# Variants of a minibinder against 8-oxo-dGTP diphosphatase

The target is 8-oxo-dGTP diphosphatase from Candidatus Roizmanbacteria.

Target sequence: MLDKYHIVLAVGAFIVDREKRLLIVKKSPQEKIDGGLWTIPGGKVDPNEPIIDALLRETLEEVNLKIKPVRWIGEDVFESSGYFYHAQHFLCKAYQCNVTLEKNLTDYHWLKKSEVEKFEFPVNIKKRILEIL

Starting binder sequence: MSPRSNEIFLYRLRRGGRVYYVIARGDVVLVFSVPADADEELTNELLARMFRAARQEMGEDEIRERARRVAPGLPADLDLTRAPELLAEFRALE

Co-folded model of the target and the binder:
């Protein structure tokens, strides 16, 4: 049987503050992807949008932070709702920690390494958190 | 076919104990296959590299080299010389 998928490009920001804490956000339970789980800020790249522009835009939209991308840390592929997602993940620095969430996110936390096991993450996100912290 | 857009499509077909993947961006086509029991995490890593190659219009020699770096734990075939024929076959099944 032949399957056909549209490939969706996405970005994710692993945002670290001056105290080496990582910003995590909790998705609304109604979200189709990872609903009710903790994750990182991110979203879809718009048509013809440069990847770094999407990273900055999504971060400002979702958590109201201006960030500095530091380096590309990796990519992931996952299938959801008839699409394959191709996510690009970046390590980023934040110069301020005052978060304002968009309405599809229900909580946030600045995560210390010692706290990782207290939260439920998607498997690939947890793997990268452990590599960074 | 969407020759007037930058959309990328993935075709997946199970055939003869293998899974074939065709990644298409207009007429640019990347093809590979893995055994049906291949490790899913390594297969997804190869898919990610091939999606990136499709977006960047990477040259064939660089694509083959990058695919080889994934391969130490994943037996994958990269067959760029068959790509147009296989894509035509898959589109006929749509």

All structures and outcomes here are computed predictions, plausible but untested by experiment.

1. What does isoleucine in place of Phe51 do in the binder's first helix? It is predicted to boost binding. Phenylalanine rests against the target's Ile7, Val77 and His86. Isoleucine keeps Ile7 and His86, while Val77 now meets the binder's Asn44 instead. A more compact nonpolar side chain may let the helix settle better against the target's strands. This variant becomes the parent, the best design so far and the one on which the next swap is made.

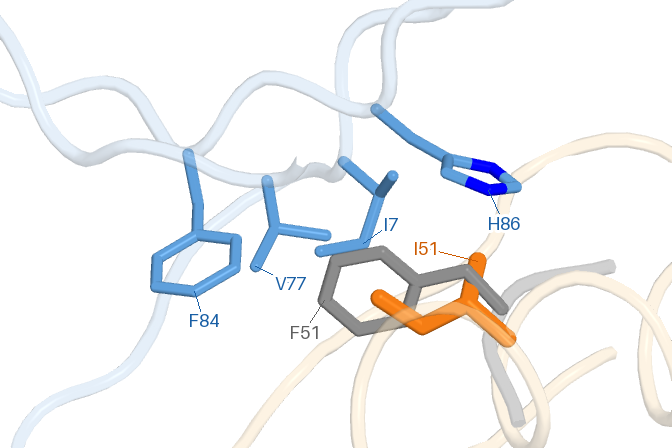
Isoleucine (orange) in place of the binder's Phe51 (gray), with the target's Ile7, Val77, Phe84 and His86 in blue. In every panel, a dashed line is a polar contact in that particular model; the text follows the consensus of the predictions, so the two can differ.

2. How does the binder fare with arginine in place of Tyr11, on its first strand? The predicted loss is large. Tyrosine lies against the target's Leu2 and Lys4, but the variant cannot be positioned reliably, so its contacts are unknown. Removing a broad ring and putting a positive charge beside a lysine could both contribute. The parent keeps Tyr11.

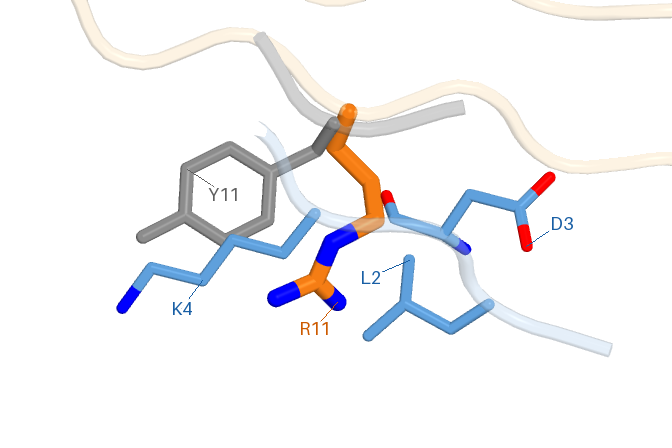
Arginine in place of Tyr11, overlaid on the parent's pose, with the target's Leu2, Asp3 and Lys4.

3. What about tyrosine in place of Arg12, the next residue along? The modelled interaction gets much weaker. Arginine forms salt bridges with the target's Asp3 and Glu79, packs against and hydrogen-bonds to Tyr5, and pairs its backbone with that of Asp3. No trustworthy arrangement emerges for the variant. An uncharged ring cannot make those salt bridges, which probably accounts for part of the loss, and Arg12 stays.

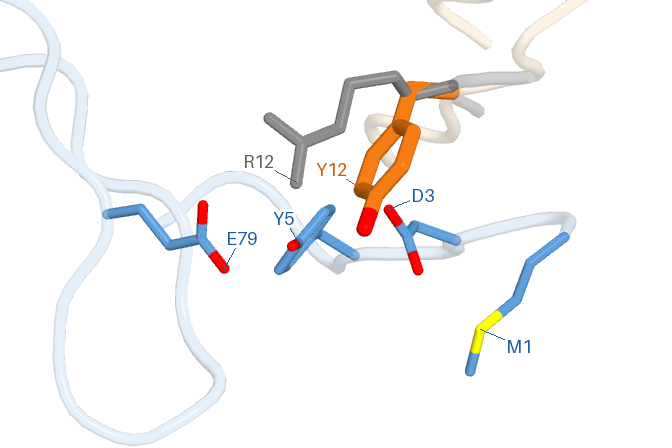
Tyrosine in place of Arg12, overlaid on the parent's pose, with the target's Met1, Asp3, Tyr5 and Glu79.

4. What follows from methionine in place of Ile8, early in the same strand? The predicted effect is positive. Both residues share a backbone hydrogen bond with the target's Ile7 and pack against it, so the contacts do not explain the difference. Perhaps the flexible, unbranched methionine adapts better to that nonpolar neighbor. Met8 joins Ile51 in the parent.

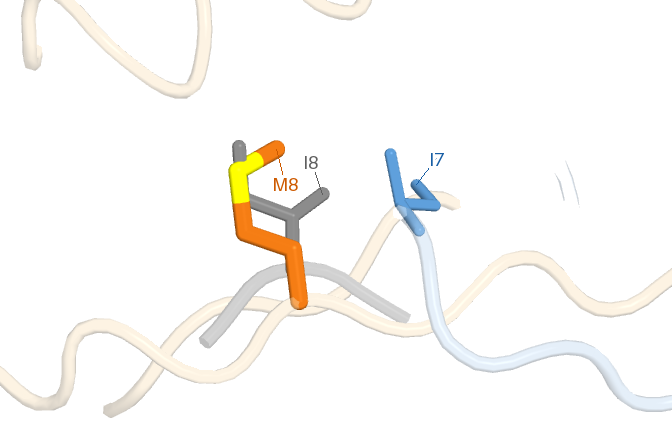
Methionine in place of Ile8, beside the target's Ile7.

5. Does alanine in place of Val31, on the binder's third strand, make a difference? It brings a predicted gain. Neither residue keeps up any contact with the target. Elsewhere, the binder's Leu47 comes to rest on the target's Phe84, while the binder's Leu93 eases off the target's Leu2. The effect seems indirect, with a smaller side chain perhaps shifting how the binder's own parts fit together. Ala31 is carried forward.

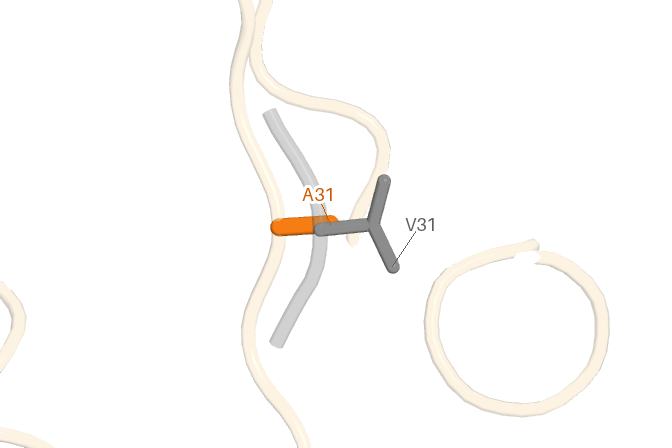
Alanine in place of the binder's Val31.

6. What happens with proline in place of Ile23, on the second strand? This swap is predicted to diminish binding. Either residue only grazes the target's Ile7, but in the variant the binder's Arg12 loses its packing against the target's Asp3. Proline restricts the backbone and lacks the amide hydrogen used in strand pairing, so it may distort the sheet that supports the interface. The parent is unchanged.

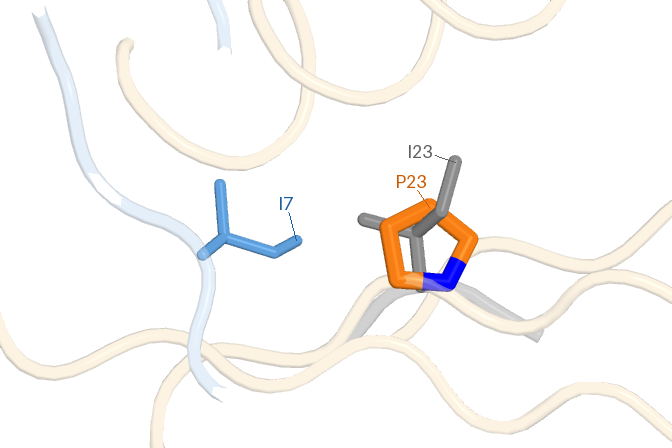
Proline in place of Ile23, with the target's Ile7.

7. How does leucine in place of Phe90, in the third helix, compare with the parent? The modelled interaction gets weaker. Both side chains sit against the target's Leu2, so no missing contact accounts for the result. The larger aromatic ring may cover that leucine more fully, or brace the helix better against the rest of the binder. Phe90 is retained.

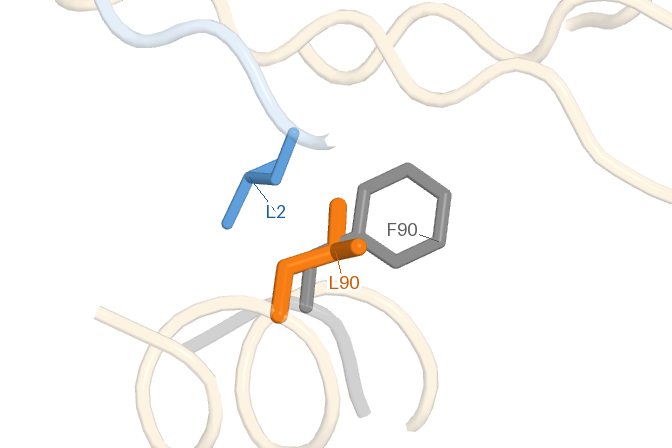
Leucine in place of Phe90, next to the target's Leu2.

8. What is the effect of proline in place of Arg52, in the first helix? The predicted effect is strongly negative. In the parent, arginine leans on the target's Trp72 and forms a salt bridge with Glu75. Proline gives up both and touches the target's His86 instead, and the binder's Leu47 leaves the target's Phe84. A lost charge pair and a disturbed helix are both likely causes, which this round cannot separate. Arg52 stays.

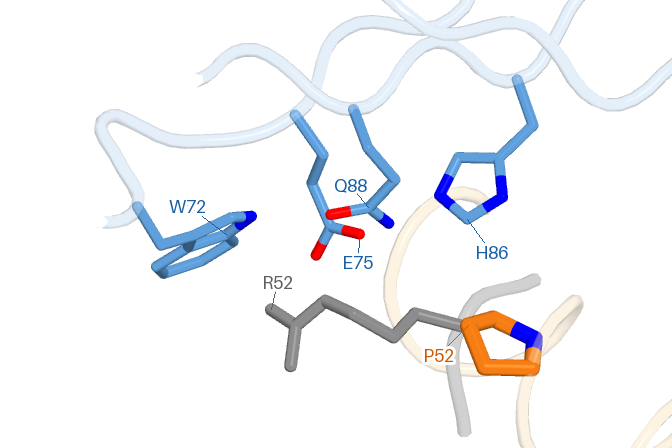
Proline in place of Arg52, with the target's Trp72, Glu75, His86 and Gln88.

9. Does valine in place of Glu7, in the loop before the first strand, matter? Predicted binding is about the same. Glutamate and valine each just brush the target's His6. With so light a contact, the choice between a charged and a nonpolar side chain seems to count for little. The parent keeps Glu7.

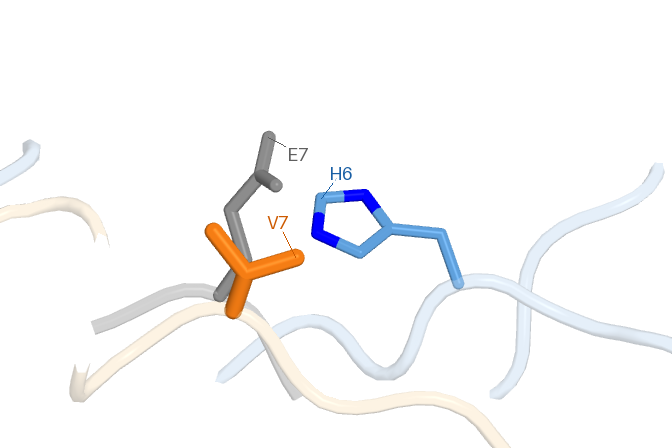
Valine in place of the binder's Glu7, near the target's His6.

10. And aspartate in place of Asn6, in the same loop? The modelled interaction hardly changes. Asparagine hydrogen-bonds to the target's Asn48, whereas aspartate finds no lasting partner on the target. That bond between loops apparently adds little, perhaps because water can satisfy the same polar groups. The swap is not carried forward.

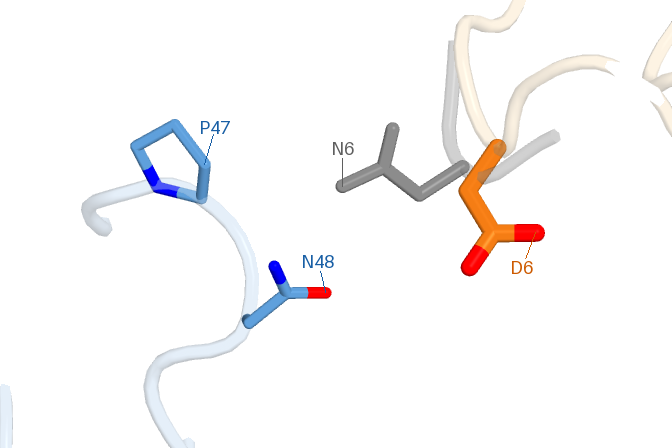
Aspartate in place of Asn6, with the target's Pro47 and Asn48.

11. What comes of valine in place of Arg14, late in the first strand? The predicted effect is roughly neutral. Arginine only skims the target's Met1, and valine makes no consistent contact. Unlike Arg12, this arginine has no salt bridge to the target to lose, which may be why it is replaceable. The parent stays as it is.

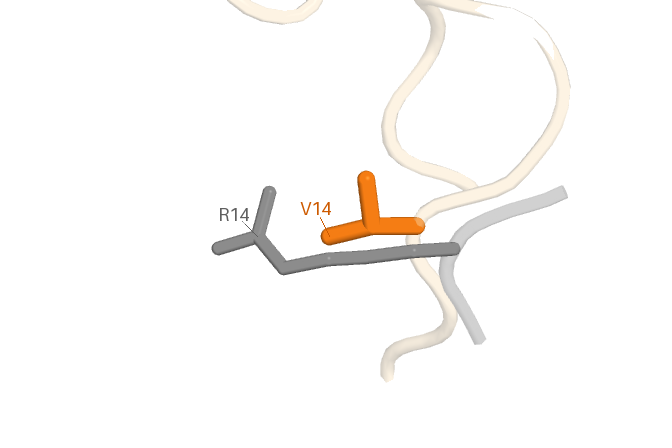
Valine in place of the binder's Arg14.

12. How does tryptophan in place of Ile51 perform in the first helix? It is predicted to diminish binding sharply. In the current parent, isoleucine nestles among the target's Ile7, Phe84 and His86. The variant's placement is too uncertain to assign contacts, but the bulky double ring plausibly crowds this patch, in keeping with the preference for isoleucine over phenylalanine in round 1. Ile51 remains.

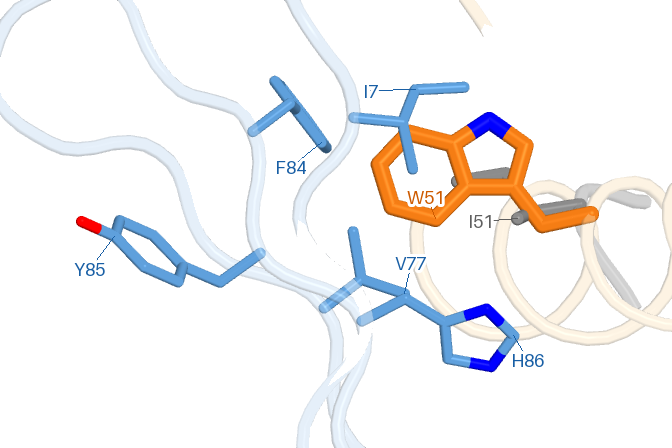
Tryptophan in place of Ile51, with the target's Ile7, Val77, Phe84, Tyr85 and His86.

13. What does asparagine in place of Arg12 do on the first strand? The result is a predicted loss. Asparagine preserves the backbone hydrogen bond to the target's Asp3, but the salt bridges to Asp3 and Glu79 disappear, along with the packing on Asp3 and Tyr5 and the hydrogen bond to Tyr5. The binder's Leu47 also parts from the target's Phe84. Together with round 3, this suggests that the acidic site calls for arginine's reach and charge, which the parent retains.

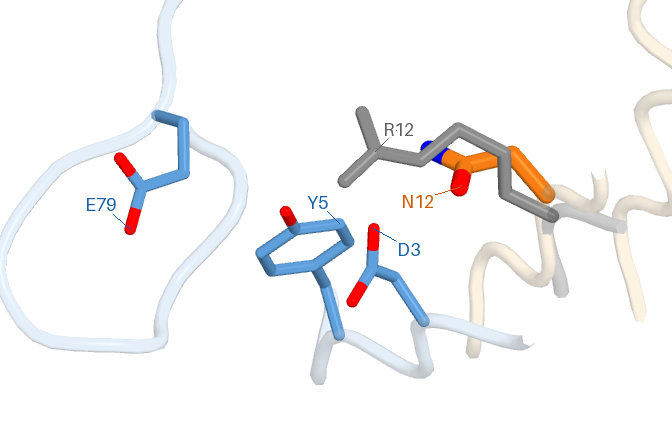
Asparagine in place of Arg12, with the target's Asp3, Tyr5 and Glu79.

14. What about asparagine in place of Ile51, back in the first helix? The modelled interaction weakens. Asparagine still meets the target's Ile7 and His86 but misses Phe84, and new packing between the binder's Ala48 and the target's His86 does not make up the difference. Although similar to isoleucine in size, a polar amide is probably a poorer match for this largely hydrophobic patch. The swap is dropped.

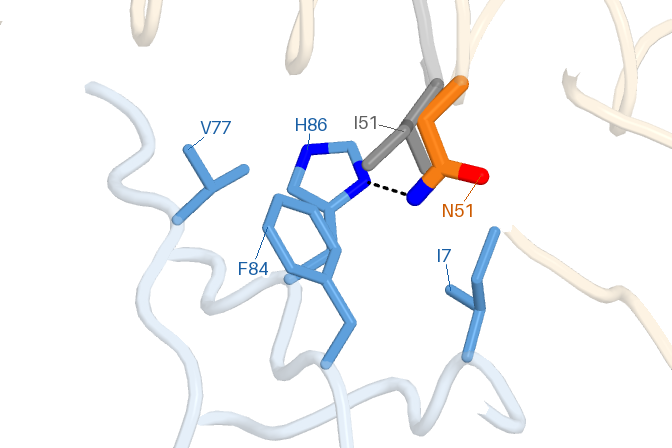
Asparagine in place of Ile51, with the target's Ile7, Val77, Phe84 and His86.

15. Does methionine in place of Leu93, in the third helix, change anything? Predicted binding stays about level. Leucine makes only glancing contact with the target's Leu2, while methionine packs against it. The added contact may be redundant, since the binder's Tyr11, Leu13 and Phe90 already meet that residue. Leu93 is kept.

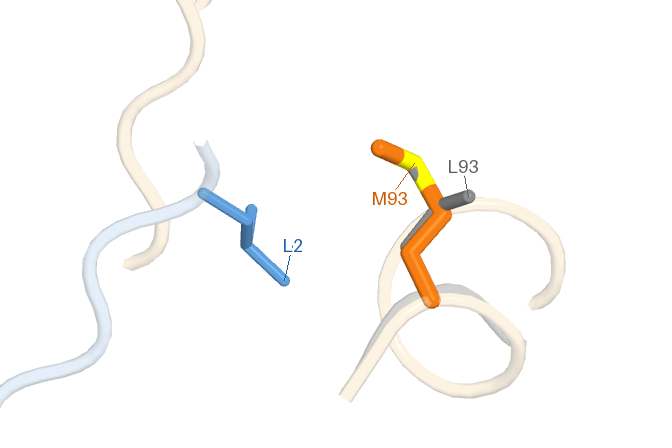
Methionine in place of Leu93, beside the target's Leu2.

16. How does isoleucine in place of Tyr11 fare on the first strand? The predicted effect is negative. Isoleucine holds on to the target's Leu2 but no longer reaches Lys4. The binder's Leu13 and Leu47 also lose the target's Met1 and Phe84, respectively, although its Leu93 gains packing on Leu2. Read alongside round 2, this suggests that an uncharged ring broad enough to span Leu2 and Lys4 suits the position. Tyr11 stays.

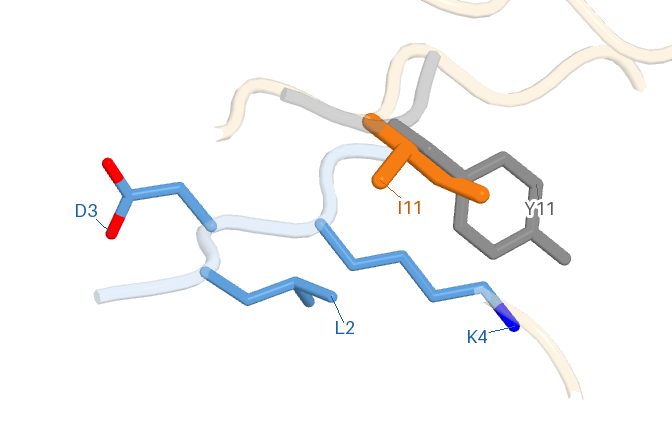
Isoleucine in place of Tyr11, with the target's Leu2, Asp3 and Lys4.

17. What happens with phenylalanine in place of Arg49, in the first helix? The modelled interaction gets stronger. Both residues scarcely reach the target's Glu75. Elsewhere, the binder's Glu45 gains a salt bridge with the target's Lys127, and the binder's Arg12 loses its packing on the target's Asp3. One possible reading is that removing a positive charge a helical turn from Glu45 frees it to pair across the interface. Phe49 is carried forward.

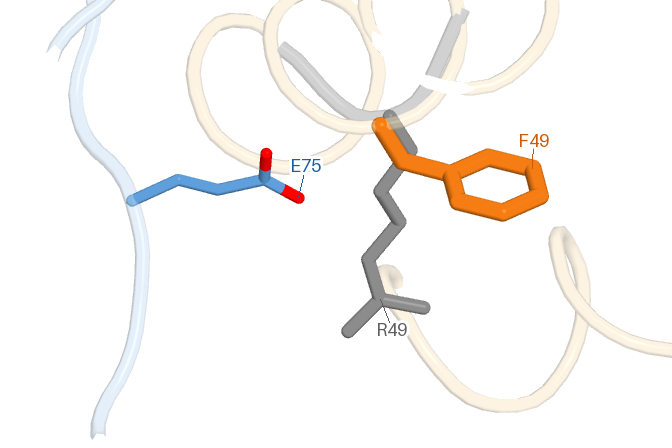
Phenylalanine in place of Arg49, near the target's Glu75.

The best design overall is the variant from round 17, which combines Met8, Ala31, Phe49 and Ile51. Its predicted gain over the starting binder is large, and its interface is modelled with confidence.

Final binder sequence: MSPRSNEMFLYRLRRGGRVYYVIARGDVVLAFSVPADADEELTNELLAFMIRAARQEMGEDEIRERARRVAPGLPADLDLTRAPELLAEFRALE

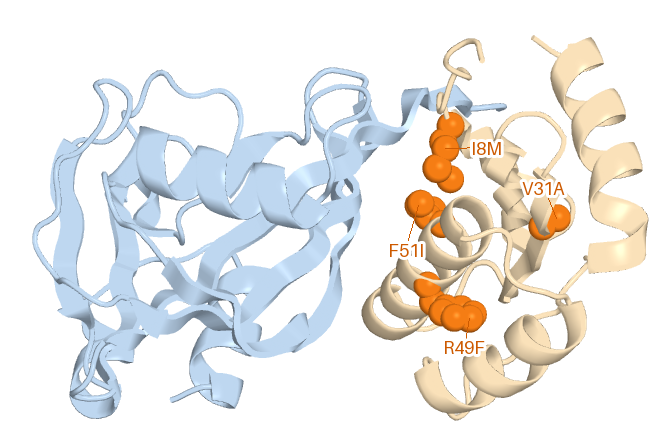
The whole final complex, with the target pale blue, the binder pale orange and the side chains that differ from the start as orange spheres.

What does this target want from a binder? The predictions favor a strand whose backbone, at binder positions 8, 10 and 12, pairs with the target's Ile7, Tyr5 and Asp3. Among the side chains tried, they prefer flexible, nonpolar methionine at 8, aromatic tyrosine at 11 across the target's Leu2 and Lys4, and long, positive arginine at 12 for the target's Asp3 and Glu79. The binder's Phe9, Leu10 and Leu13 add packing, though no round varies them.

Alongside that strand, the predictions favor a helix with a medium-sized hydrophobic residue at 51 against the target's Ile7, Phe84 and His86, arginine at 52 for the target's Glu75, and glutamates at 41 and 45 facing the target's Lys127. In the third helix, phenylalanine at 90 is preferred to leucine against the target's Leu2. Alanine at 31 and phenylalanine at 49 appear to help indirectly, while the swaps at binder positions 6, 7, 14 and 93 matter little. The predictions argue against proline at 23 or 52, a bulky ring or polar amide at 51, giving up the ring at 11, and removing the positive charge at 12.